Engineer: An arginine juts from a helix at this site on the target, an Hcy-binding domain-containing protein from Endopterygota.

Target sequence: MSEIKVLDGGFSTQLSTHLDEKINGDPLWTARFLITKPKAVFATHLDFLRAGADIIETNTYQATIDGFVKYLGITEEESLEIIRKAVDYAKDAVNVYSKEIENKNVRNRKPLIAGSCGPYGACLHDGSEYTGSYCINISREFLINWHRPRICALLERGVDLLAIETIPCMREAEAIIDLLKEFPDTRAWLSFSCRNDGKSLADGNNFQELAVRCYKNALPGQILAIGVNCIAPQCVTALLQDINKNKLNDIIPLIVYPNSGEKYTVSEGWKKEGEIASLHEFIDEWLDLGVRYIGGCCRTYAADIKQIRSRVDQC

Starting minibinder, 64 residues: MTYLEIIDEMDQLYEKYGLPFDFKNYEAFKQQATPEDVERFQELQEMAFEVEKKYIKEHWGEFS

The two are predicted to dock like this:
């Protein structure tokens, strides 16, 4: 069995524990905190490393050059520097963590840094990353050109890989696979935004068919894993279960980082109910499907990552 | 309005319709909310960007 990698959790969720006033579900931007709250960004990375994450993601999901220029009024060069600083904060956290464990006779896993790249829809601030609604009106070439500058800045600053995540539509996924061919030494994972129907990307295309096609059409070895993020844990198995079915060898590595299994009600807020299980209850099931990268997304804290770490270590 | 006041009102708009404030719920909010409340939410988004833009320009030297 290939080694299992533990990812970090919900960046904005954990970040809120380092702010004077919690900004639950901040709709506009956790990327602004790269500018205004660098100590909180650093501390969030360190929390996930201390929880046992093998891979942490830079705080760049919504950090785009044209988004910074348009919505924050800074220059293109200033935007590139902010993206570079996001990598630096993750590197600083890895360095501090490495020193913390150096003198404790602890078997060290060298943490990796994934440069987070969210979809075009994330910069629209209208939830379209969960529907894919923008994709019918936007060309493949536009999407390639939109993604390239952030990817270049992340790679130039020395991320270990790219986290291409929450992709809601076929056109954008294919555009990114083509773009990644311009960076032949780069590795990435590819995770999708999906419907709760056990079958579809957010845009309605068949998830398994598209994800497998993207994996096969990428440069050999370039895509480390395909999978899903930011989805309810109970919806994951149906989406993934046929990808490695009947394979004896050379499974396609899968990646999963779902939301917490909580439900929201106005009277009680977020609550776990009945048979609605936390992501932790599915780990064994997902490993059997070929999942090799496991973490959390929305409403997952460092404590949740610690539990994932503990379960993975028992394998 | 302060940034935090803007975020609080956006949260209250979602709460009015039984939704947690998260952009994954924007389509549900748009479908359930009155046109007036949707327009107000969009105004609040623009206000938050303007407050943040002003703050960053005034303090840029401290960040770079």
């Amino acid at each position: 069995m290939s080694e299992i990698k533990v990812l970090d959790g919900g960046f904005s969720t954990q970040l809120s524990t380092h702010l004077d006033e919690k900004i639950n579900g901040d709709p506009l931007w956790t990327a602004r905190f790269l500018i205004t709250k660098p100590k909180a960004v650093f501390a969030t990375h360190l929390d996930f490393l201390r929880a046992g994450a093998d891979i942490i993601e830079t705080n760049t999901y919504q950090a785009t050059i044209d988004g910074f220029v348009k919505y924050l009024g800074i220059t293109e060069e200033e935007s590139l520097e902010i993206i570079r600083k996001a990598v630096d904060y993750a590197k600083d956290a890895v360095n501090v963590y490495s020193k913390e464990i150096e003198n404790k006779n602890v078997r060290n896993r060298k943490p990796l840094i994934a440069g987070s790249c969210g979809p075009y829809g994330a910069c629209l601030h209208d939830g379209s990353e969960y529907t894919g609604s923008y994709c019918i009106n936007i060309s493949r070439e536009f999407l390639i050109n939109w993604h390239r500058p952030r990817i270049c800045a992340l790679l130039e600053r020395g991320v270990d890989l790219l986290a291409i995540e929450t992709i809601p539509c076929m056109r954008e996924a294919e555009a990114i696979i083509d773009l990644l061919k311009e960076f032949p030494d780069t590795r990435a994972w590819l995770s999708f935004s999906c419907r709760n129907d056990g079958k579809s990307l957010a845009d309605g295309n068949n998830f398994q068919e598209l994800a497998v096609r993207c994996y096969k059409n990428a440069l050999p070895g370039q895509i480390l894993a395909i999978g899903v993020n930011c989805i309810a844990p109970q919806c994951v198995t149906a989406l993934l279960q046929d990808i490695n079915k009947n394979k004896l060898n050379d499974i396609i590595p899968l990646i999963v980082y779902p939301n917490s299994g909580e439900k929201y009600t106005v009277s009680e807020g977020w609550k776990k109910e009945g048979e609605i299980a936390s992501l932790h209850e599915f780990i064994d099931e997902w490993l059997d499907l070929g999942v090799r990268y496991i973490g959390g997304c929305c409403r997952t804290y460092a404590a949740d990552i610690k539990q994932i770490r503990s379960r993975v270590d028992q394998c | 309005m302060t940034y935090l006041e803007i975020i609080d009102e956006m949260d209250q708009l979602y709460e009015k319709y039984g939704l947690p404030f998260d952009f994954k719920n924007y389509e549900a909010f748009k479908q359930q909310a009155t046109p007036e409340d949707v327009e107000r939410f969009q105004e609040l988004q623009e206000m938050a960007f303007e407050v943040e833009k002003k703050y960053i320009k005034e303090h840029w030297g401290e960040f770079s």

Analyst: The structures are computed rather than measured, so every effect on binding is a prediction too. Each binder mutant is compared with the template, meaning the best design so far.

Engineer: With proline 20 to tryptophan and isoleucine 56 to methionine, is binding tightened or loosened?

Analyst: Loosened, the prediction says. In the template, loop residue Pro20 rests against target Tyr264 and Trp270, and Ile56 in helix 3 against target Ile35 and Leu72. The mutant cannot be placed reliably, and either mutation could be responsible.

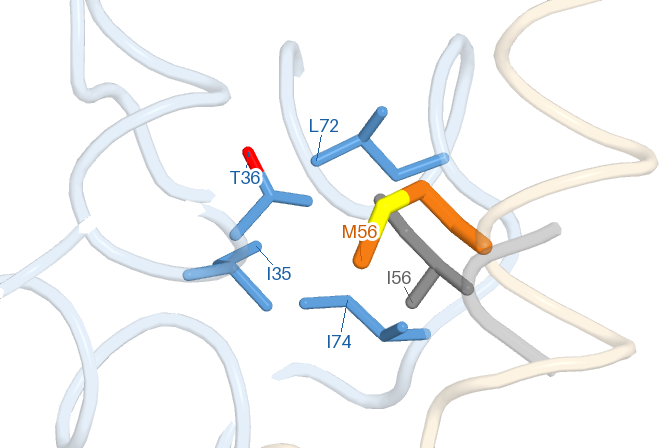
Isoleucine 56 to methionine, with the old side chain gray, the new one orange and target residues, including Ile35 and Leu72, blue. In every panel, a dashed line is a polar contact in that particular model; the description keeps to bonds found in a majority of the models.

Engineer: Would lysine 24 to threonine with lysine 53 to aspartate be worth keeping?

Analyst: No, predicted binding declines sharply. Loop residue Lys24 lies against target Tyr130, and Lys53 in helix 3 against target Leu72 and Gly73. Shorter side chains may not reach, though the mutant's position is uncertain.

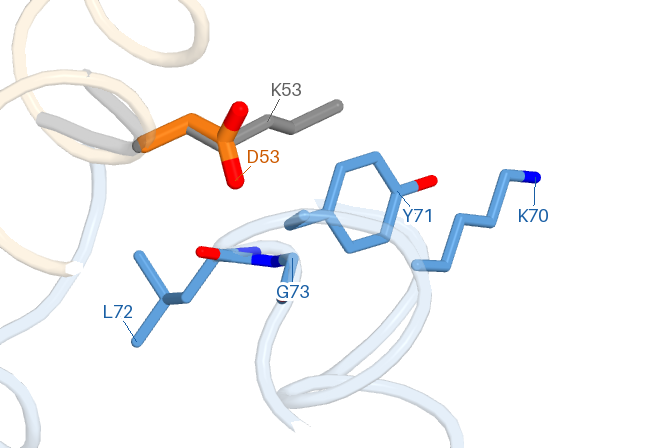
Lysine 53 to aspartate, overlaid on the template's pose, near target Leu72 and Gly73.

Engineer: Is phenylalanine 49 to tyrosine expected to keep, gain or lose binding?

Analyst: It is expected to lose binding. Phe49 in helix 3 nestles among target Leu28, Tyr71 and His125. The mutant has no dependable placement; perhaps that niche cannot accommodate a hydroxyl.

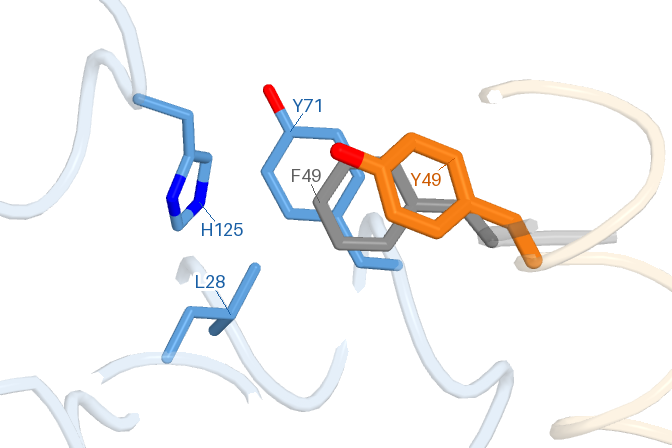
Phenylalanine 49 to tyrosine, with target Leu28, Tyr71 and His125.

Engineer: Is the aspartate 11 to asparagine mutant stronger or weaker than the template?

Analyst: Much stronger, as modelled, and it becomes the template. Neither side chain at this helix 1 position touches the target steadily. Elsewhere, binder Phe23 gains contact with target Gly127, and binder Ile56 with target Thr36. Removing a negative charge may help, but the contacts don't explain so large a gain.

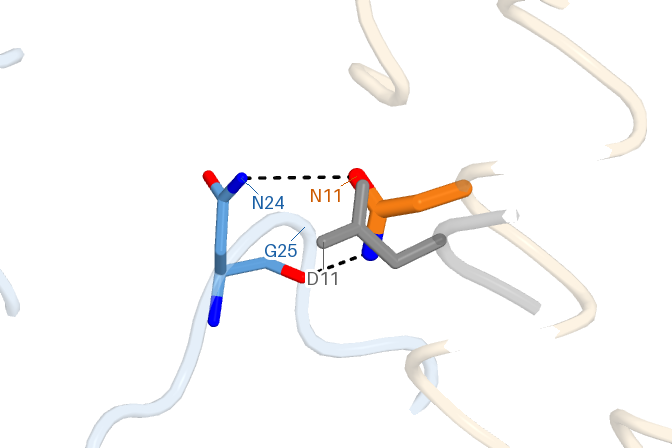
Aspartate 11 to asparagine, with target Asn24 and Gly25.

Engineer: How would you describe the impact of alanine 48 to arginine with lysine 53 to leucine?

Analyst: Strongly negative, by prediction. In helix 3, Ala48 grazes target Leu28 and Lys53 leans on target Leu72. Arginine might crowd the interface, but without a reliable arrangement the cause stays open.

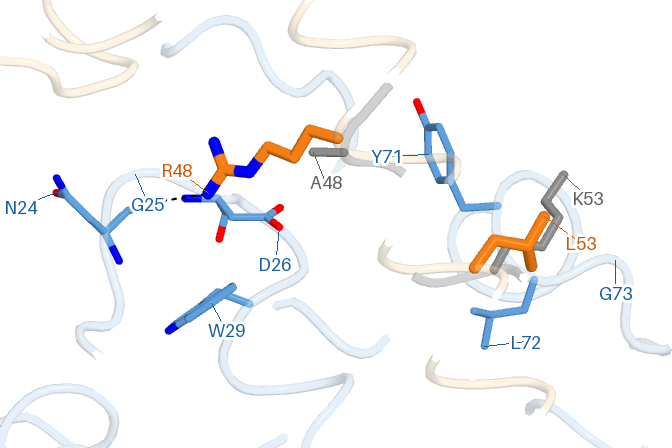
Alanine 48 to arginine and lysine 53 to leucine, with target Trp29, Tyr71 and Leu72.

Engineer: Does tyrosine 3 to histidine make the binder less effective?

Analyst: Yes, it is predicted to be less effective. Tyr3 in helix 1 hydrogen-bonds to target Asp26 and Arg32 and touches target Leu28. Histidine only brushes the first two, probably for lack of reach, and binder Phe23 loses target Gly127.

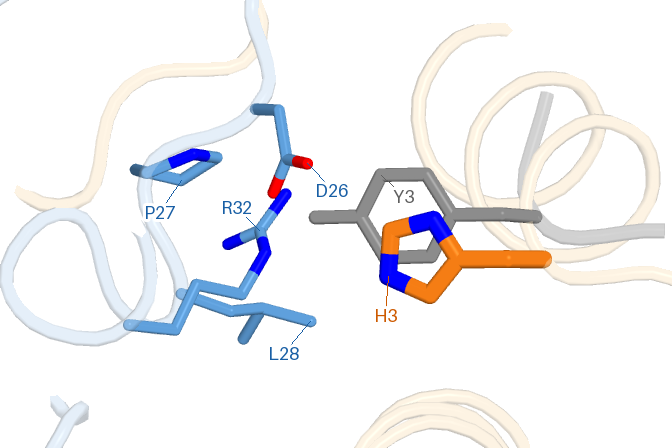
Tyrosine 3 to histidine, with target Asp26, Leu28 and Arg32.

Engineer: Do phenylalanine 23 to aspartate and phenylalanine 49 to isoleucine tighten or loosen binding?

Analyst: They loosen it greatly in the model. Loop residue Phe23 covers target Pro27 and His125 through Gly127, while binder Phe49 fills its niche, which in this template includes target Trp29. The new contacts are uncertain, but two rings are gone, and aspartate may repel target Asp126.

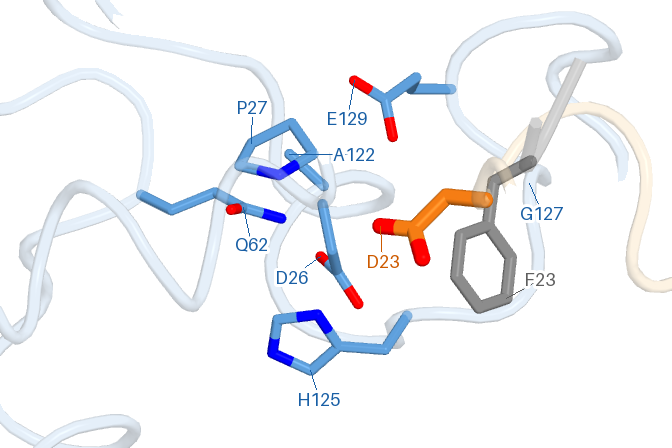
Phenylalanine 23 to aspartate, with target Pro27, His125 and Gly127.

Engineer: Would tyrosine 55 to histidine be worth adopting?

Analyst: Not especially; predicted binding barely changes, so the template stays. Either ring in helix 3 rests on target Thr36. Binder Lys53 gains target Tyr71, while binder Tyr3 loses its hydrogen bond to target Asp26 and binder Phe21 leaves target Pro27.

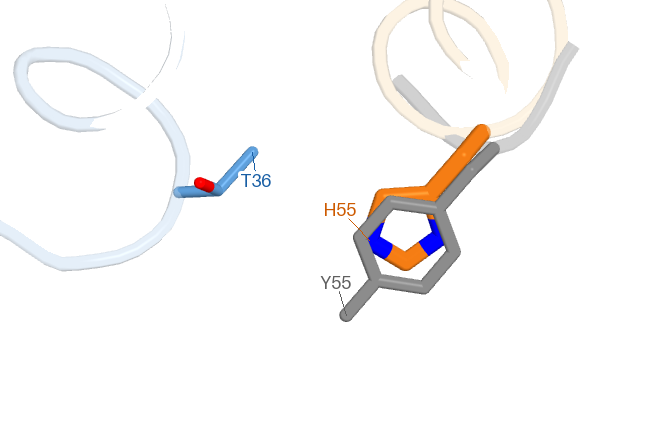
Tyrosine 55 to histidine, with target Thr36.

Engineer: Should isoleucine 7 to leucine with tyrosine 55 to serine keep, gain or lose binding?

Analyst: A large loss is expected. Ile7 in helix 1 sits against target Pro27, and binder Tyr55 against target Thr36; their replacements only skim the surface. Binder Tyr3 also loses its bond to target Asp26, and new contacts from binder His59 and Phe63 apparently don't compensate.

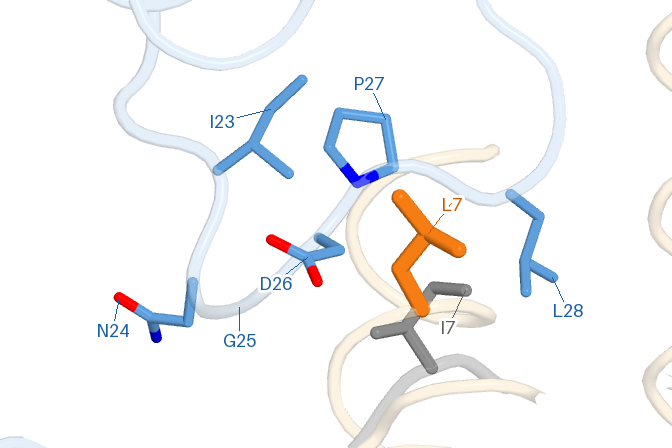
Isoleucine 7 to leucine, with target Ile23, Pro27 and Leu28.

Engineer: Does lysine 53 to tyrosine give a stronger or weaker binder?

Analyst: Weaker, as computed. Lysine touches target Leu72, and tyrosine keeps that while adding target Tyr71, so the contacts don't explain the decline.

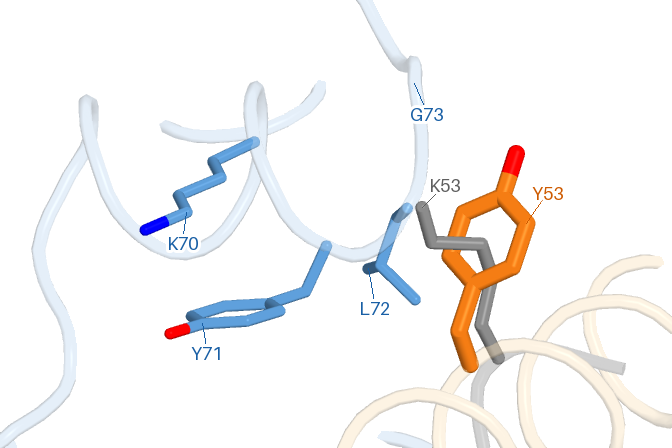
Lysine 53 to tyrosine, with target Tyr71 and Leu72.

Engineer: What is the impact of glutamine 45 to serine with tyrosine 55 to tryptophan?

Analyst: Very negative, the model suggests. Gln45 in helix 3 hydrogen-bonds to the backbone of target His125; serine, probably too short, loses that bond and merely grazes target Leu28. Binder position 55 switches from target Thr36 to Arg32. Either change could be costly.

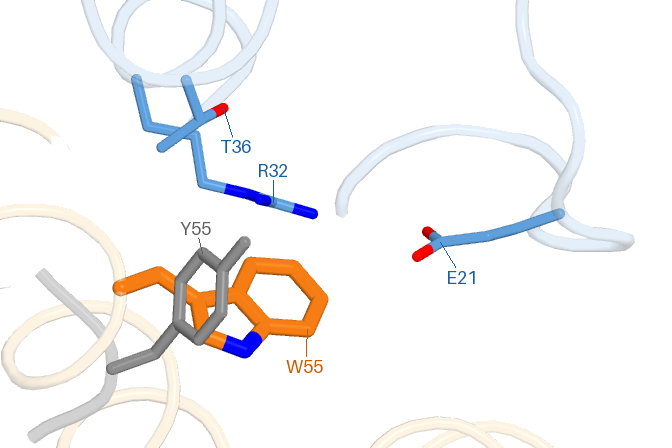
Tyrosine 55 to tryptophan, with target Arg32 and Thr36.

Engineer: Do asparagine 11 to isoleucine and phenylalanine 49 to arginine make the binder less effective?

Analyst: Yes, far less, by prediction. Binder Asn11 has no steady contact to lose, whereas replacing Phe49 brings charge to a largely nonpolar niche. That is a plausible cause, but the mutant has no trustworthy placement.

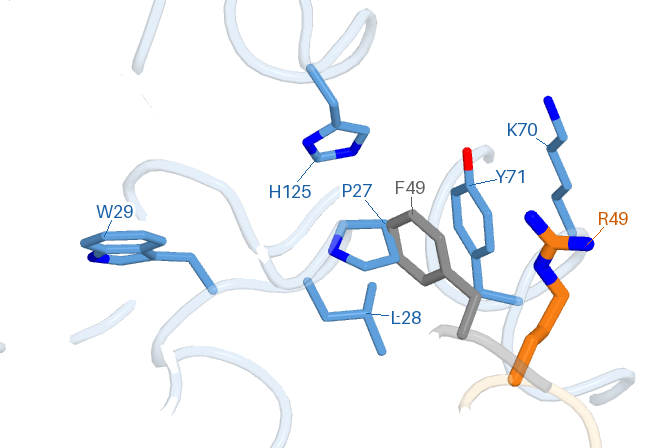
Phenylalanine 49 to arginine, with target Trp29, Tyr71 and His125.

Engineer: With methionine 10 to histidine and phenylalanine 49 to leucine, is binding tighter or looser?

Analyst: Much looser, as modelled. Met10 in helix 1 makes no consistent target contact, while leucine removes the ring from Phe49's aromatic surroundings. Where this mutant sits is unclear.

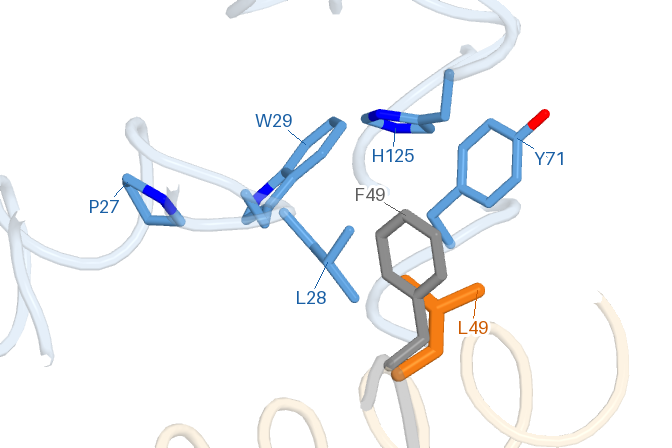
Phenylalanine 49 to leucine, with target Leu28, Trp29 and Tyr71.

Engineer: Would alanine 48 to tryptophan with isoleucine 56 to tyrosine be worth keeping?

Analyst: No, computed binding falls steeply. Binder Ala48 just reaches target Leu28, and binder Ile56 fits against target Ile35, Thr36 and Leu72. Bulky rings may hold the helix away, though no reliable pose confirms it.

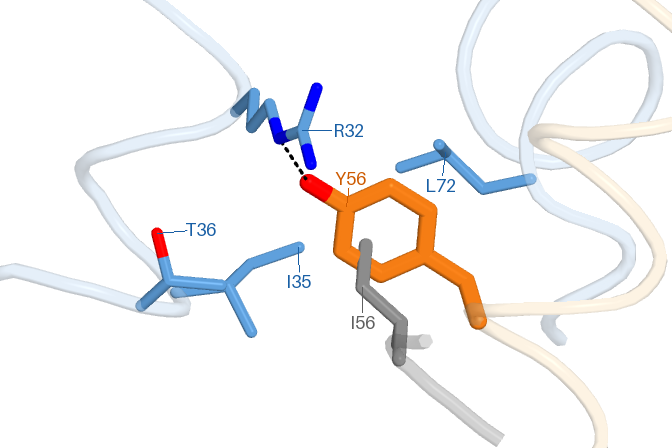
Isoleucine 56 to tyrosine, with target Ile35, Thr36 and Leu72.

Engineer: Is phenylalanine 49 to leucine alone expected to keep, gain or lose binding?

Analyst: It is expected to lose a great deal. The ring's contacts with target Leu28, Trp29, Tyr71 and His125 give way to an uncertain placement. Leucine thus hurts even without the mutation at binder position 10, suggesting that hydrophobicity alone is insufficient here.

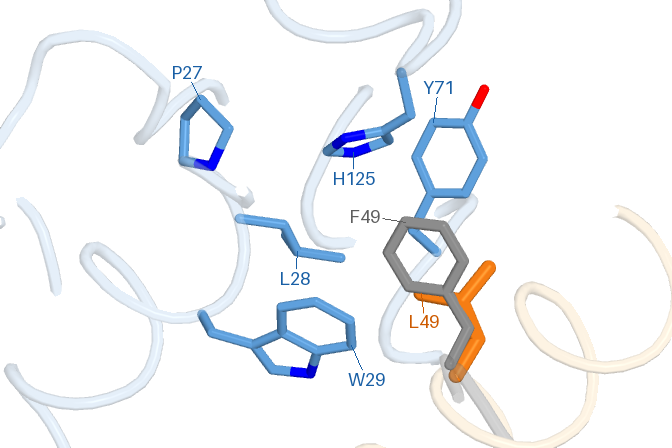
Phenylalanine 49 to leucine, with target Trp29, Tyr71 and His125.

Engineer: Is glutamate 27 to aspartate with phenylalanine 49 to tyrosine stronger or weaker than the template?

Analyst: Far weaker, the prediction says. Glu27 in helix 2 only brushes target Thr131, and the mutant's contacts are unresolved. Tyrosine alone is unfavorable in the starting design's Phe49 niche, which makes it a suspect, but aspartate may contribute.

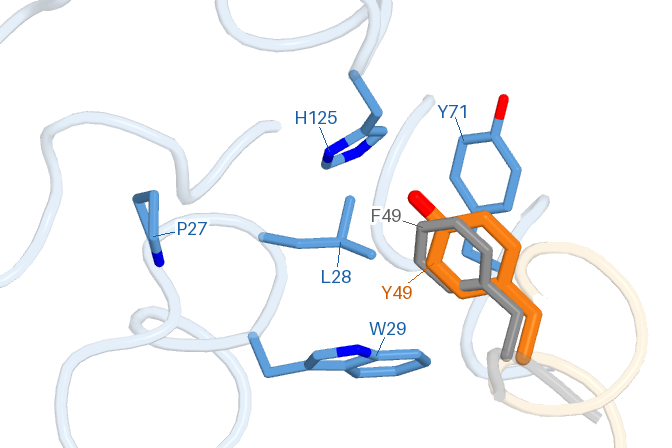
Phenylalanine 49 to tyrosine, with target Leu28, Trp29 and His125.

Engineer: How would you describe the impact of glutamate 52 to methionine with tyrosine 55 to glutamate?

Analyst: Strongly positive, by prediction, and both are kept. In helix 3, Glu52 forms a salt bridge with target Arg32. Met52 instead lies against target Leu28, Trp29 and Arg32, while binder Glu55 takes over the bridge and still touches target Thr36. Binder Ile56 trades target Thr36 for Arg32, and binder His59 picks up that threonine. The pair seems to add nonpolar contact while preserving the charge pairing, though neither mutation can be credited alone.

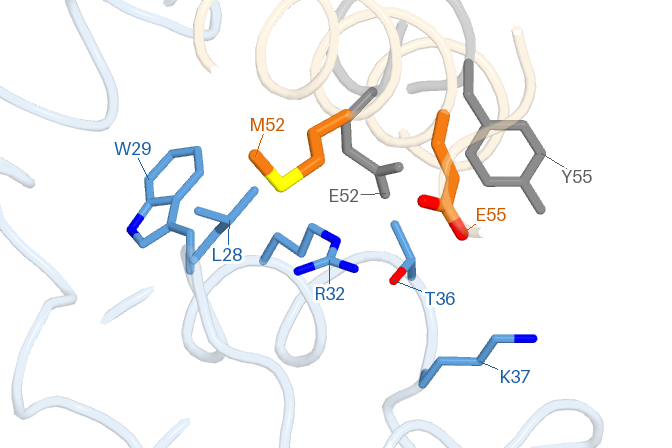
Glutamate 52 to methionine and tyrosine 55 to glutamate, with target Leu28, Trp29, Arg32 and Thr36.

Engineer: Which design is best overall?

Analyst: The one carrying aspartate 11 to asparagine, glutamate 52 to methionine and tyrosine 55 to glutamate. It is predicted to bind far better than the start, with a confidently modelled interface.

Final sequence: MTYLEIIDEMNQLYEKYGLPFDFKNYEAFKQQATPEDVERFQELQEMAFEVMKKEIKEHWGEFS

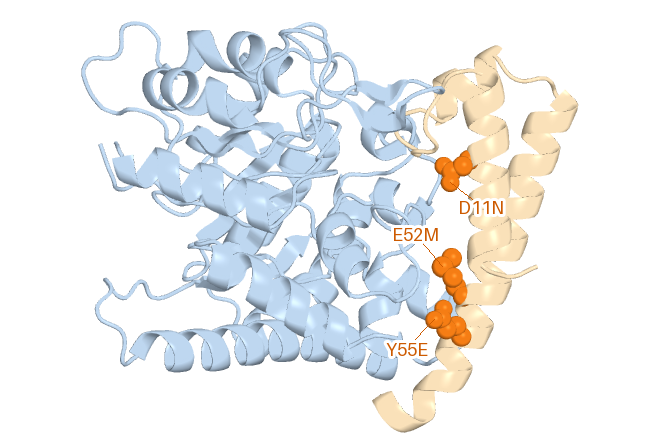
The whole final complex, with the target pale blue, the binder pale orange and side chains that differ from the start as orange spheres.

Engineer: What does this target want from a binder?

Analyst: The predictions favor phenylalanine at binder position 49, against target Trp29, Tyr71 and His125. Around target Arg32, they favor a hydrogen-bonding tyrosine at binder position 3 and a flexible, nonpolar methionine at 52 paired with glutamate at 55. At 11, they prefer neutral asparagine to aspartate.

The binder's Pro20, Phe23, Lys24 and Ile56 supply packing, and its Gln45 a hydrogen bond to the target backbone, although their mutations come only in pairs. Binder Trp60 and Phe63 cover target Ile35 and Ile82 but are never varied.

The predictions argue against leucine or tyrosine at 49, histidine at 3 and tyrosine in place of lysine at 53. More tentatively, they also disfavor bulky side chains at 48 and 56 and charged ones at 23 and 49.